# Fitting a minibinder to a Staphylococcus metalloregulator

The target is a metalloregulator from Staphylococcus, a protein that links metal availability to gene expression. The sequence used here may cover just one domain.

Target sequence: MLTEEKEDYLKAILTHDGDRSFVSNKTLSQYLNIKPPSVSEMVSRLEKSGYVTTKPYKGVQLSEQGLTYTLDIIKKAPITRIIFN

The binder is a 76-residue minibinder with three helices.

Starting design: MSEELRKAFNELKNDTKEAIRKLREKDEEEEEEYEETAKETLNDLKYFIKDAKEEGDEEIADEAQMYYDQLLEALA

Structure prediction before any mutation:
């Protein structure tokens, strides 16, 4: 079970196609409004926990575990309109 | 040069300049954090240079090497 802050990072990564490609740390910093050193530290923690994979200068991508977890927490969010029951 | 490589290089140039600026401010309680960030940027430059050479972009690899050397000196 992850903290709300960690879940926000995973959702942000997915929002920027992080299930199919790498998302730069700058993209995350701008989207989340969090300074770059803090983004780098959190991404490292998420990688150590197995939720993301990182590559130097390219950024971060969701692991299989990270994608599954992120989709699950999105399902628990308030239902948007008619797309879900 | 690929669009992704060009975009990444522009970001790395800015990251390097910022890291050097922070290291030279001669401040403060957060010096260790600045050094760690600079080392991460060095590592990013190292791998960028490798990829640029593999793609045959020797000119951009040489330019990236200049930034690497400047940042390494600033950490010394």
């Amino acid at each position: 079970m992850l903290t709300e802050e960690k879940e926000d990072y995973l959702k942000a990564i997915l929002t920027h196609d992080g299930d199919r490609s790498f998302v730069s740390n700058k993209t995350l910093s701008q989207y989340l409004n969090i300074k770059p050193p803090s983004v780098s530290e959190m991404v490292s923690r998420l990688e150590k926990s197995g939720y993301v994979t990182t590559k130097p200068y390219k950024g971060v991508q969701l692991s299989e575990q990270g994608l599954t977890y992120t989709l699950d927490i999105i399902k628990k969010a308030p239902i948007t309109r008619i797309i879900f029951n | 040069m690929s669009e992704e490589l060009r975009k990444a290089f522009n970001e790395l140039k800015n990251d390097t300049k910022e890291a050097i600026r922070k290291l030279r401010e001669k401040d403060e309680e957060e010096e260790e954090e600045y050094e760690e960030t600079a080392k991460e940027t060095l590592n990013d430059l190292k791998y960028f240079i490798k990829d640029a050479k593999e793609e045959g972009d020797e000119e951009i690899a040489d330019e990236a090497q200049m930034y690497y050397d400047q940042l390494l000196e600033a950490l010394a």

The site on the target spans helical residues N25, K26, P36, P37 and S40, loop residues K35, P56 and Y57, and K58 on a strand. All structures and outcomes here are computed rather than measured, so real binding may differ.

At the start, the binder surrounds target Y57 with A8 and L12 from helix 1 and D44, Y47, F48 and D51 from helix 2. Binder E33 rests against target P37, and binder E40 hydrogen-bonds to target S40. Each candidate makes replacements in the parent sequence, meaning the best design so far.

## 1. What is the expected outcome of R6->Q, A8->D and E36->F?

Binding likely improves, and this candidate becomes the parent sequence. On helix 1, D8 keeps alanine's contact with target Y57 and adds a salt bridge to target K58, which binder E4 now also reaches. On helix 2, F36 lies against target P36, P37 and S40, where glutamate had no stable contact. Position 6 stays off the interface.

A carboxylate suits lysine, and an aromatic face suits proline rings. Both could help, but this candidate cannot divide the credit.

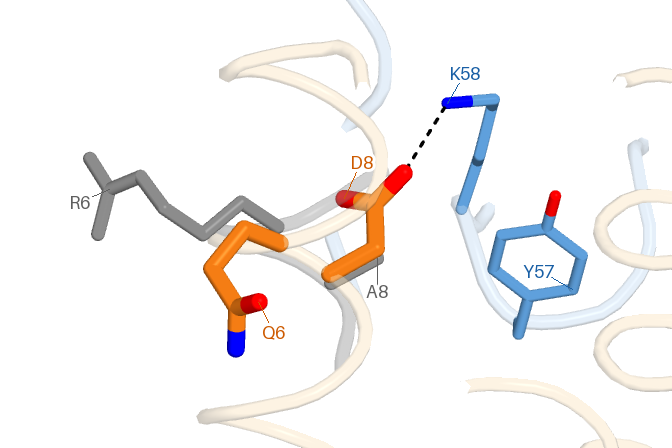
A8->D and R6->Q with target Y57 and K58, the old binder overlaid on the new pose; old side chains are gray, new ones orange and target residues blue. In every panel, a dashed line is a polar contact in that particular model; the text follows the consensus of the predictions, so the two can differ.

## 2. How does D8->I, E33->R and F36->Y compare with the parent sequence?

It probably performs far worse and is dropped. The model finds no reliable pose, so only the old contacts can guide us. Isoleucine cannot replace D8's salt bridge to target K58. Arginine puts a positive charge where E33 lay against target K35 and P36, and tyrosine adds a hydroxyl by the target's prolines. Any of these might contribute.

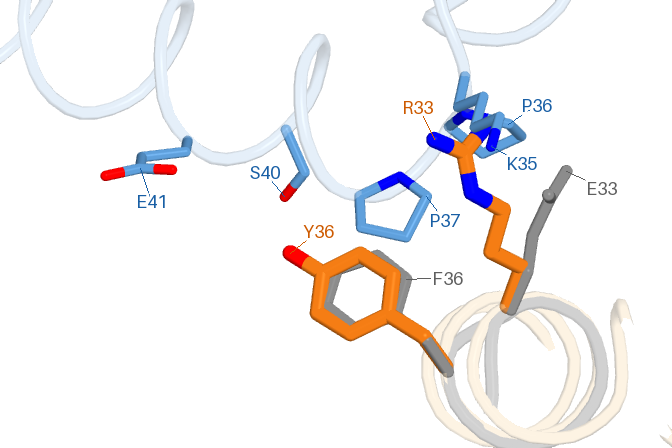
F36->Y and E33->R overlaid on the earlier pose, with target K35, P36, P37, S40 and E41.

## 3. Are D8->N, E33->K and F36->M predicted to enhance affinity, leave it alone or reduce it?

They are predicted to reduce it sharply, so the parent sequence stays. N8 still touches target Y57, but both it and binder E4 lack the salt bridge to target K58. K33 sits against target P37 instead of K35 and P36, while M36 only grazes P37. Losing both charge pairing and the broad aromatic face plausibly explains the drop.

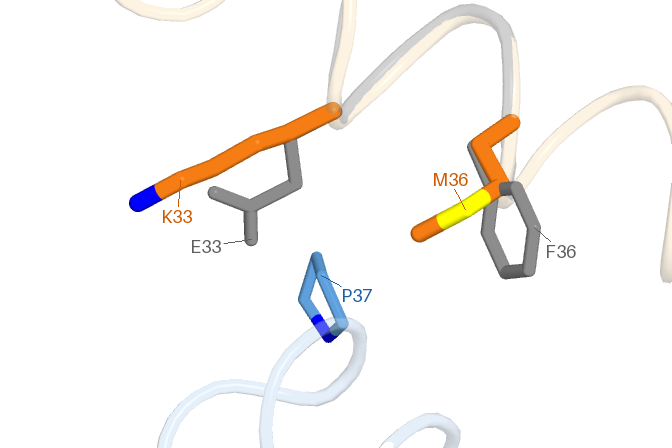
E33->K and F36->M with target P37, the old binder overlaid on the new pose.

## 4. What happens to predicted binding with T37->V?

It goes up, and V37 is carried forward. Threonine at this helix 2 position only brushes target P36, whereas valine packs against it. The side chains are similar in size, but valine has a methyl in place of the hydroxyl, which probably suits the nonpolar proline ring. This time the gain belongs to one replacement.

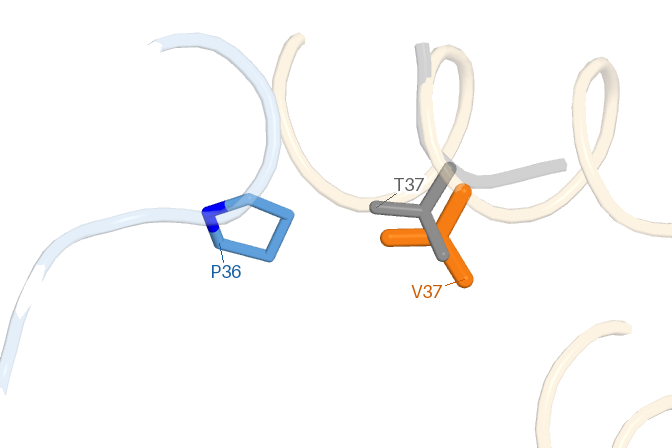
T37->V beside target P36.

## 5. Is the candidate with L12->V, F36->H and D51->E expected to bind more tightly?

No, predicted binding is much weaker, and it is set aside. The shorter V12 loses leucine's contact with target Y57. The longer E51 still touches that tyrosine but loses aspartate's hydrogen bond to it. H36 stays against target P36 and P37 and hydrogen-bonds to S40. The looser hold on Y57 may be responsible, though the more polar histidine could also cost something.

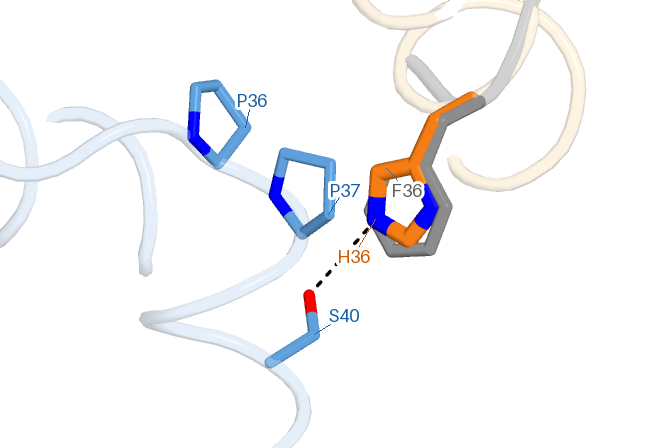
F36->H with target P36, P37 and S40.

## 6. What should we expect from E11->N, K17->I and E30->K?

Binding likely improves, and all three join the parent sequence. Positions 11 and 17 on helix 1 and position 30 on helix 2 make no lasting target contact before or after. The contacts therefore leave this gain unexplained.

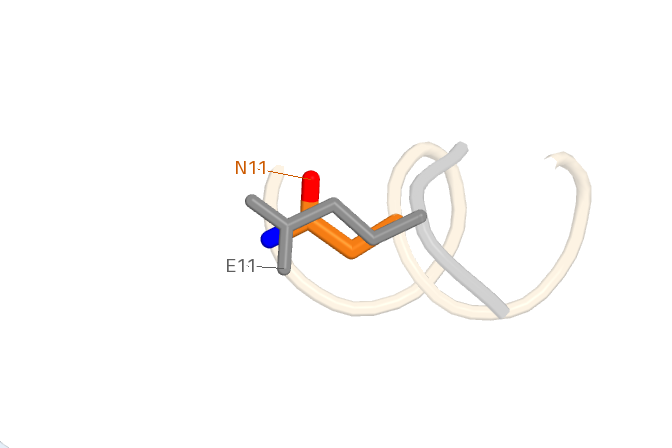
E11->N, with no target residue close enough to draw.

## 7. How does E33->D, F36->Y and D51->S fare against the parent sequence?

It probably falls far short and is not kept. No dependable pose emerges. In the parent sequence, E33 touches target P36, F36 covers P36, P37 and S40, and D51 hydrogen-bonds to Y57. Shortening residues 33 and 51 while enlarging residue 36 may disturb both ends of the interface.

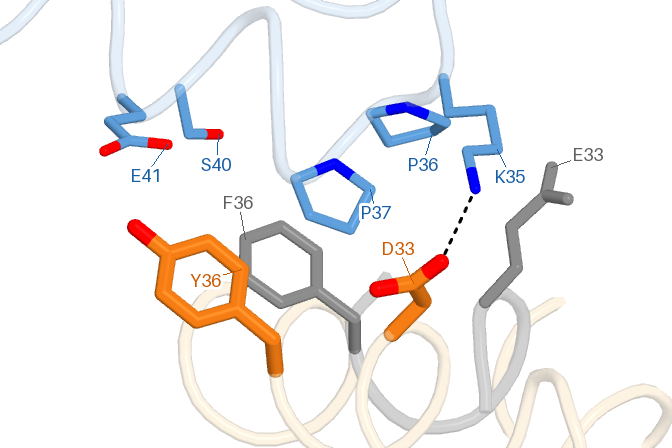
F36->Y and E33->D with target K35, P36, P37, S40 and E41.

## 8. Is the predicted effect of K26->G enhancing, neutral or detrimental?

It is about neutral, so the parent sequence stands. This is the binder's K26, in the loop after helix 1. Neither lysine nor glycine holds a contact with the target, and loops often accommodate glycine's flexibility.

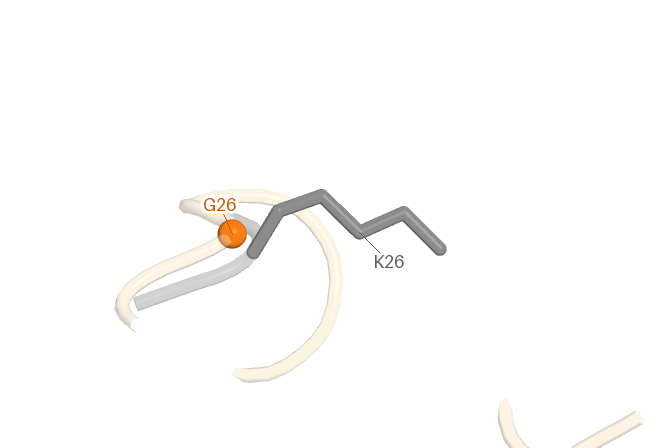
Binder K26->G, with no target residue near enough to show.

## 9. Where does binding go with N14->E, E73->A and L75->D?

It likely stays put, and the replacements are not adopted. Position 14 on helix 1 and positions 73 and 75 on helix 3 are off the interface in both designs, which may be why these changes in charge matter so little.

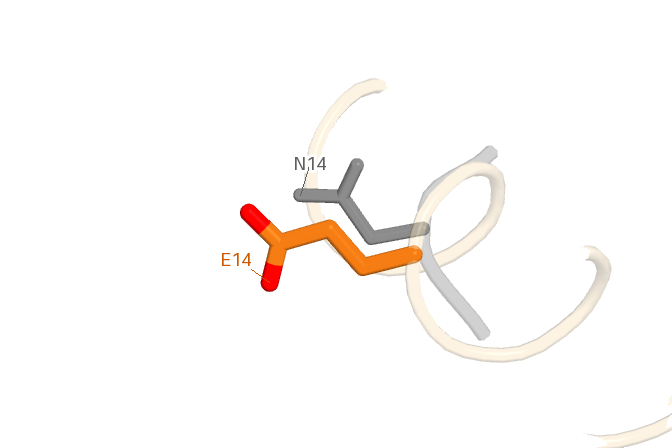
N14->E, with no target residue in drawing range.

## 10. Does F36->Y alone make the modelled binding tighter?

No, modelled binding is weaker, and F36 stays. Tyrosine keeps the contacts with target P37 and S40 but loses P36. Its only addition is a hydroxyl, which may shift the ring off that proline. This suggests that Y36 contributes to the larger drops in candidates 2 and 7, without accounting for them fully.

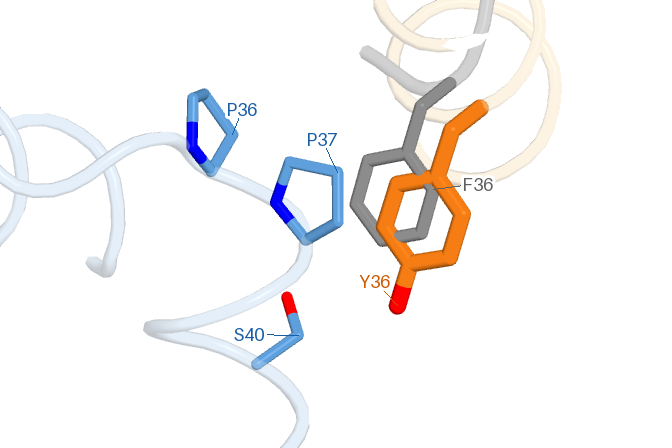
F36->Y with target P36, P37 and S40.

## 11. What outcome is predicted for E4->I, E18->D and E33->K?

Binding is likely much impaired, and the candidate is discarded. The model cannot place it with confidence. In the parent sequence, E4 and E18 on helix 1 form salt bridges with target K58 and K26 respectively, and E33 touches target P36. Isoleucine removes a charge, aspartate shortens the reach, and lysine may be repelled by nearby target K35.

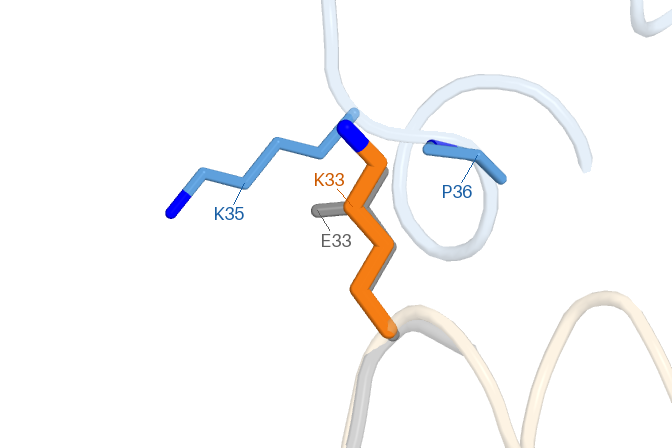
E33->K overlaid on the earlier pose, with target K35 and P36.

## 12. How does M1->S, R21->A and E35->K measure up to the parent sequence?

It probably outperforms it, and takes over as the parent sequence. The replacements lie at the N-terminus, on helix 1 and on helix 2, and neither old nor new residues engage the target steadily. Alanine favors helices, but the contacts offer no explanation.

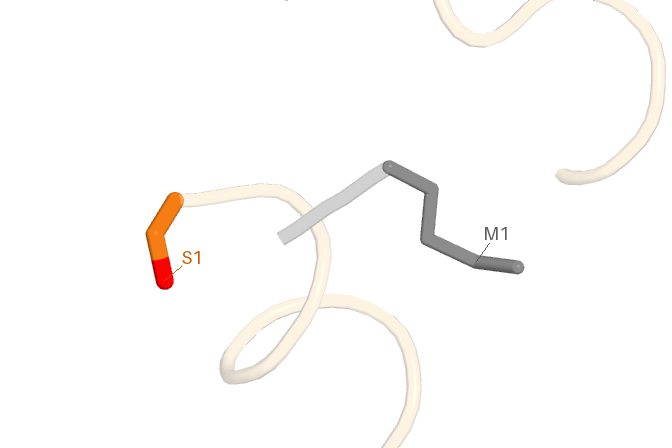
M1->S, the old binder overlaid on the new pose, with no target residue close enough to draw.

## 13. Should E25->A, K26->G and E40->Q help, harm or leave affinity unchanged?

They are predicted to harm it and are left behind. Binder positions 25 and 26, at the end of helix 1 and in the next loop, remain clear of the target. Q40 on helix 2 keeps glutamate's hydrogen bond to target S40. Since K26->G was neutral earlier, a lost charge at 40 or 25 is the likelier cause, though the contacts do not settle it.

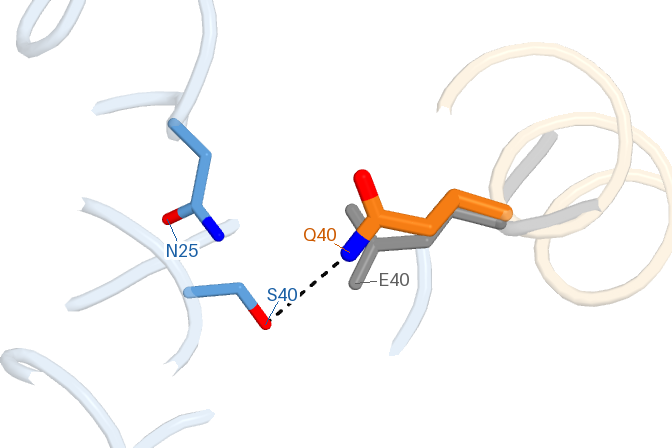
E40->Q with target N25 and S40.

## 14. What becomes of binding with N14->E, K26->G and E73->A?

It likely holds about level, leaving the parent sequence in place. None of these binder positions has a steady target contact, before or after. The result agrees with candidates 8 and 9, which contain the same replacements.

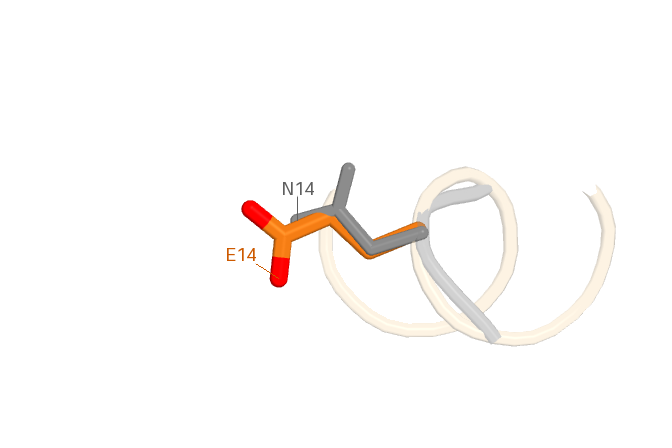
N14->E, again with no target residue near enough to show.

## 15. Is tighter binding expected from E18->D, F36->Q and F48->R?

No, expected binding is far weaker, and the candidate is dropped. It has no trustworthy pose. D18 may be too short for E18's salt bridge to target K26. Polar glutamine replaces the ring covering target P36, P37 and S40, and charged arginine replaces the ring against target Y57. Removing aromatic packing from both patches is a plausible cause.

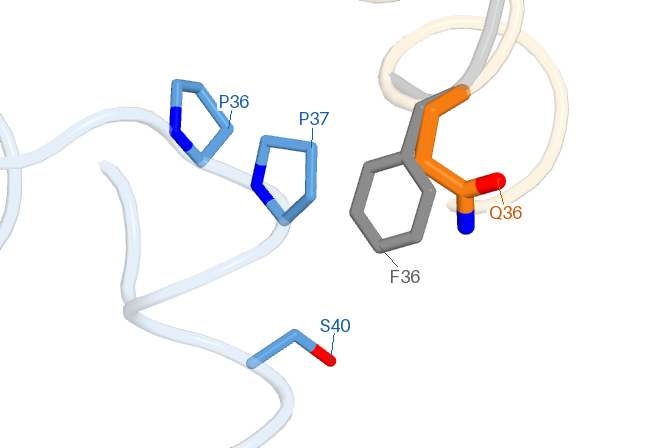
F36->Q overlaid on the earlier pose, with target P36, P37 and S40.

## 16. What is the likely result of E3->A, Y34->N and E58->T?

Predicted binding is comparable, so the parent sequence is retained. These binder positions, one on each helix, form no lasting target contact in either design, which probably explains the tolerance.

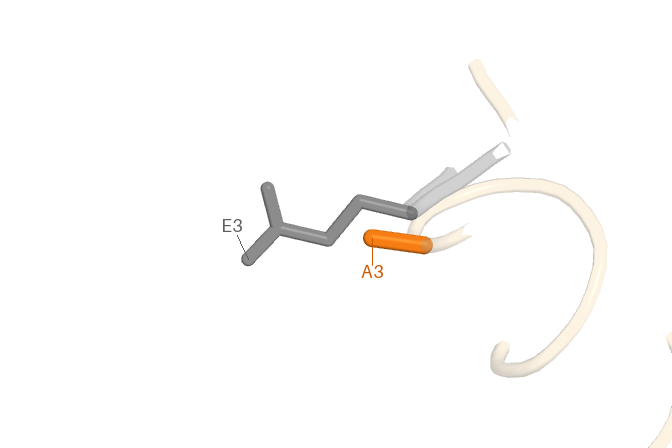
E3->A, with no target residue in drawing range.

## What this target wants

The best design is candidate 12, which includes the replacements from candidates 1, 4 and 6. It has a confidently modelled interface and is predicted to bind far better than the start.

Final design: SSEELQKDFNNLKNDTIEAIAKLREKDEEKEEEYKFVAKETLNDLKYFIKDAKEEGDEEIADEAQMYYDQLLEALA

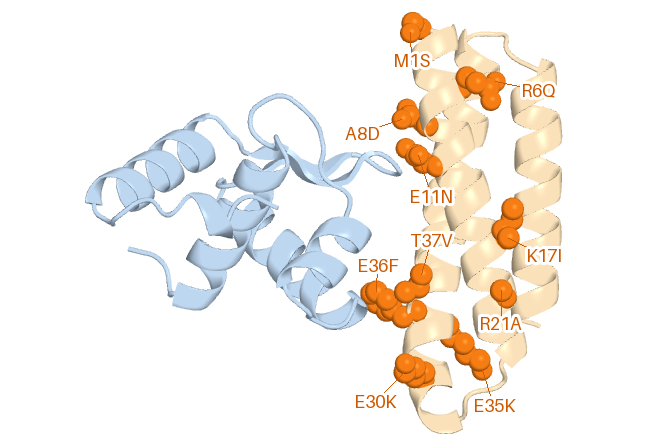
The final complex, with the target pale blue, the binder pale orange and side chains that differ from the start as orange spheres.

The predictions favor nonpolar cover for target P36 and P37. Binder F36 spans both prolines and V37 packs against P36. These choices have the cleanest evidence, since single replacements put phenylalanine ahead of tyrosine and valine ahead of threonine.

The favored design also encloses target Y57 with binder D8, L12, D44, Y47, F48 and D51, with D44 hydrogen-bonding to its backbone and D51 also hydrogen-bonding to it. Acidic residues meet the target's lysines: binder E4 and D8 pair with K58, and D15 and E18 with K26. Binder E33 rests on target P36, and E40 hydrogen-bonds to target S40.

The predictions argue against replacing F36, putting a positive charge at 33, removing the interface acids or changing their length, and shrinking or charging the nonpolar residues around target Y57. Apart from F36->Y, those warnings come from combined replacements, so they are less certain for any one position.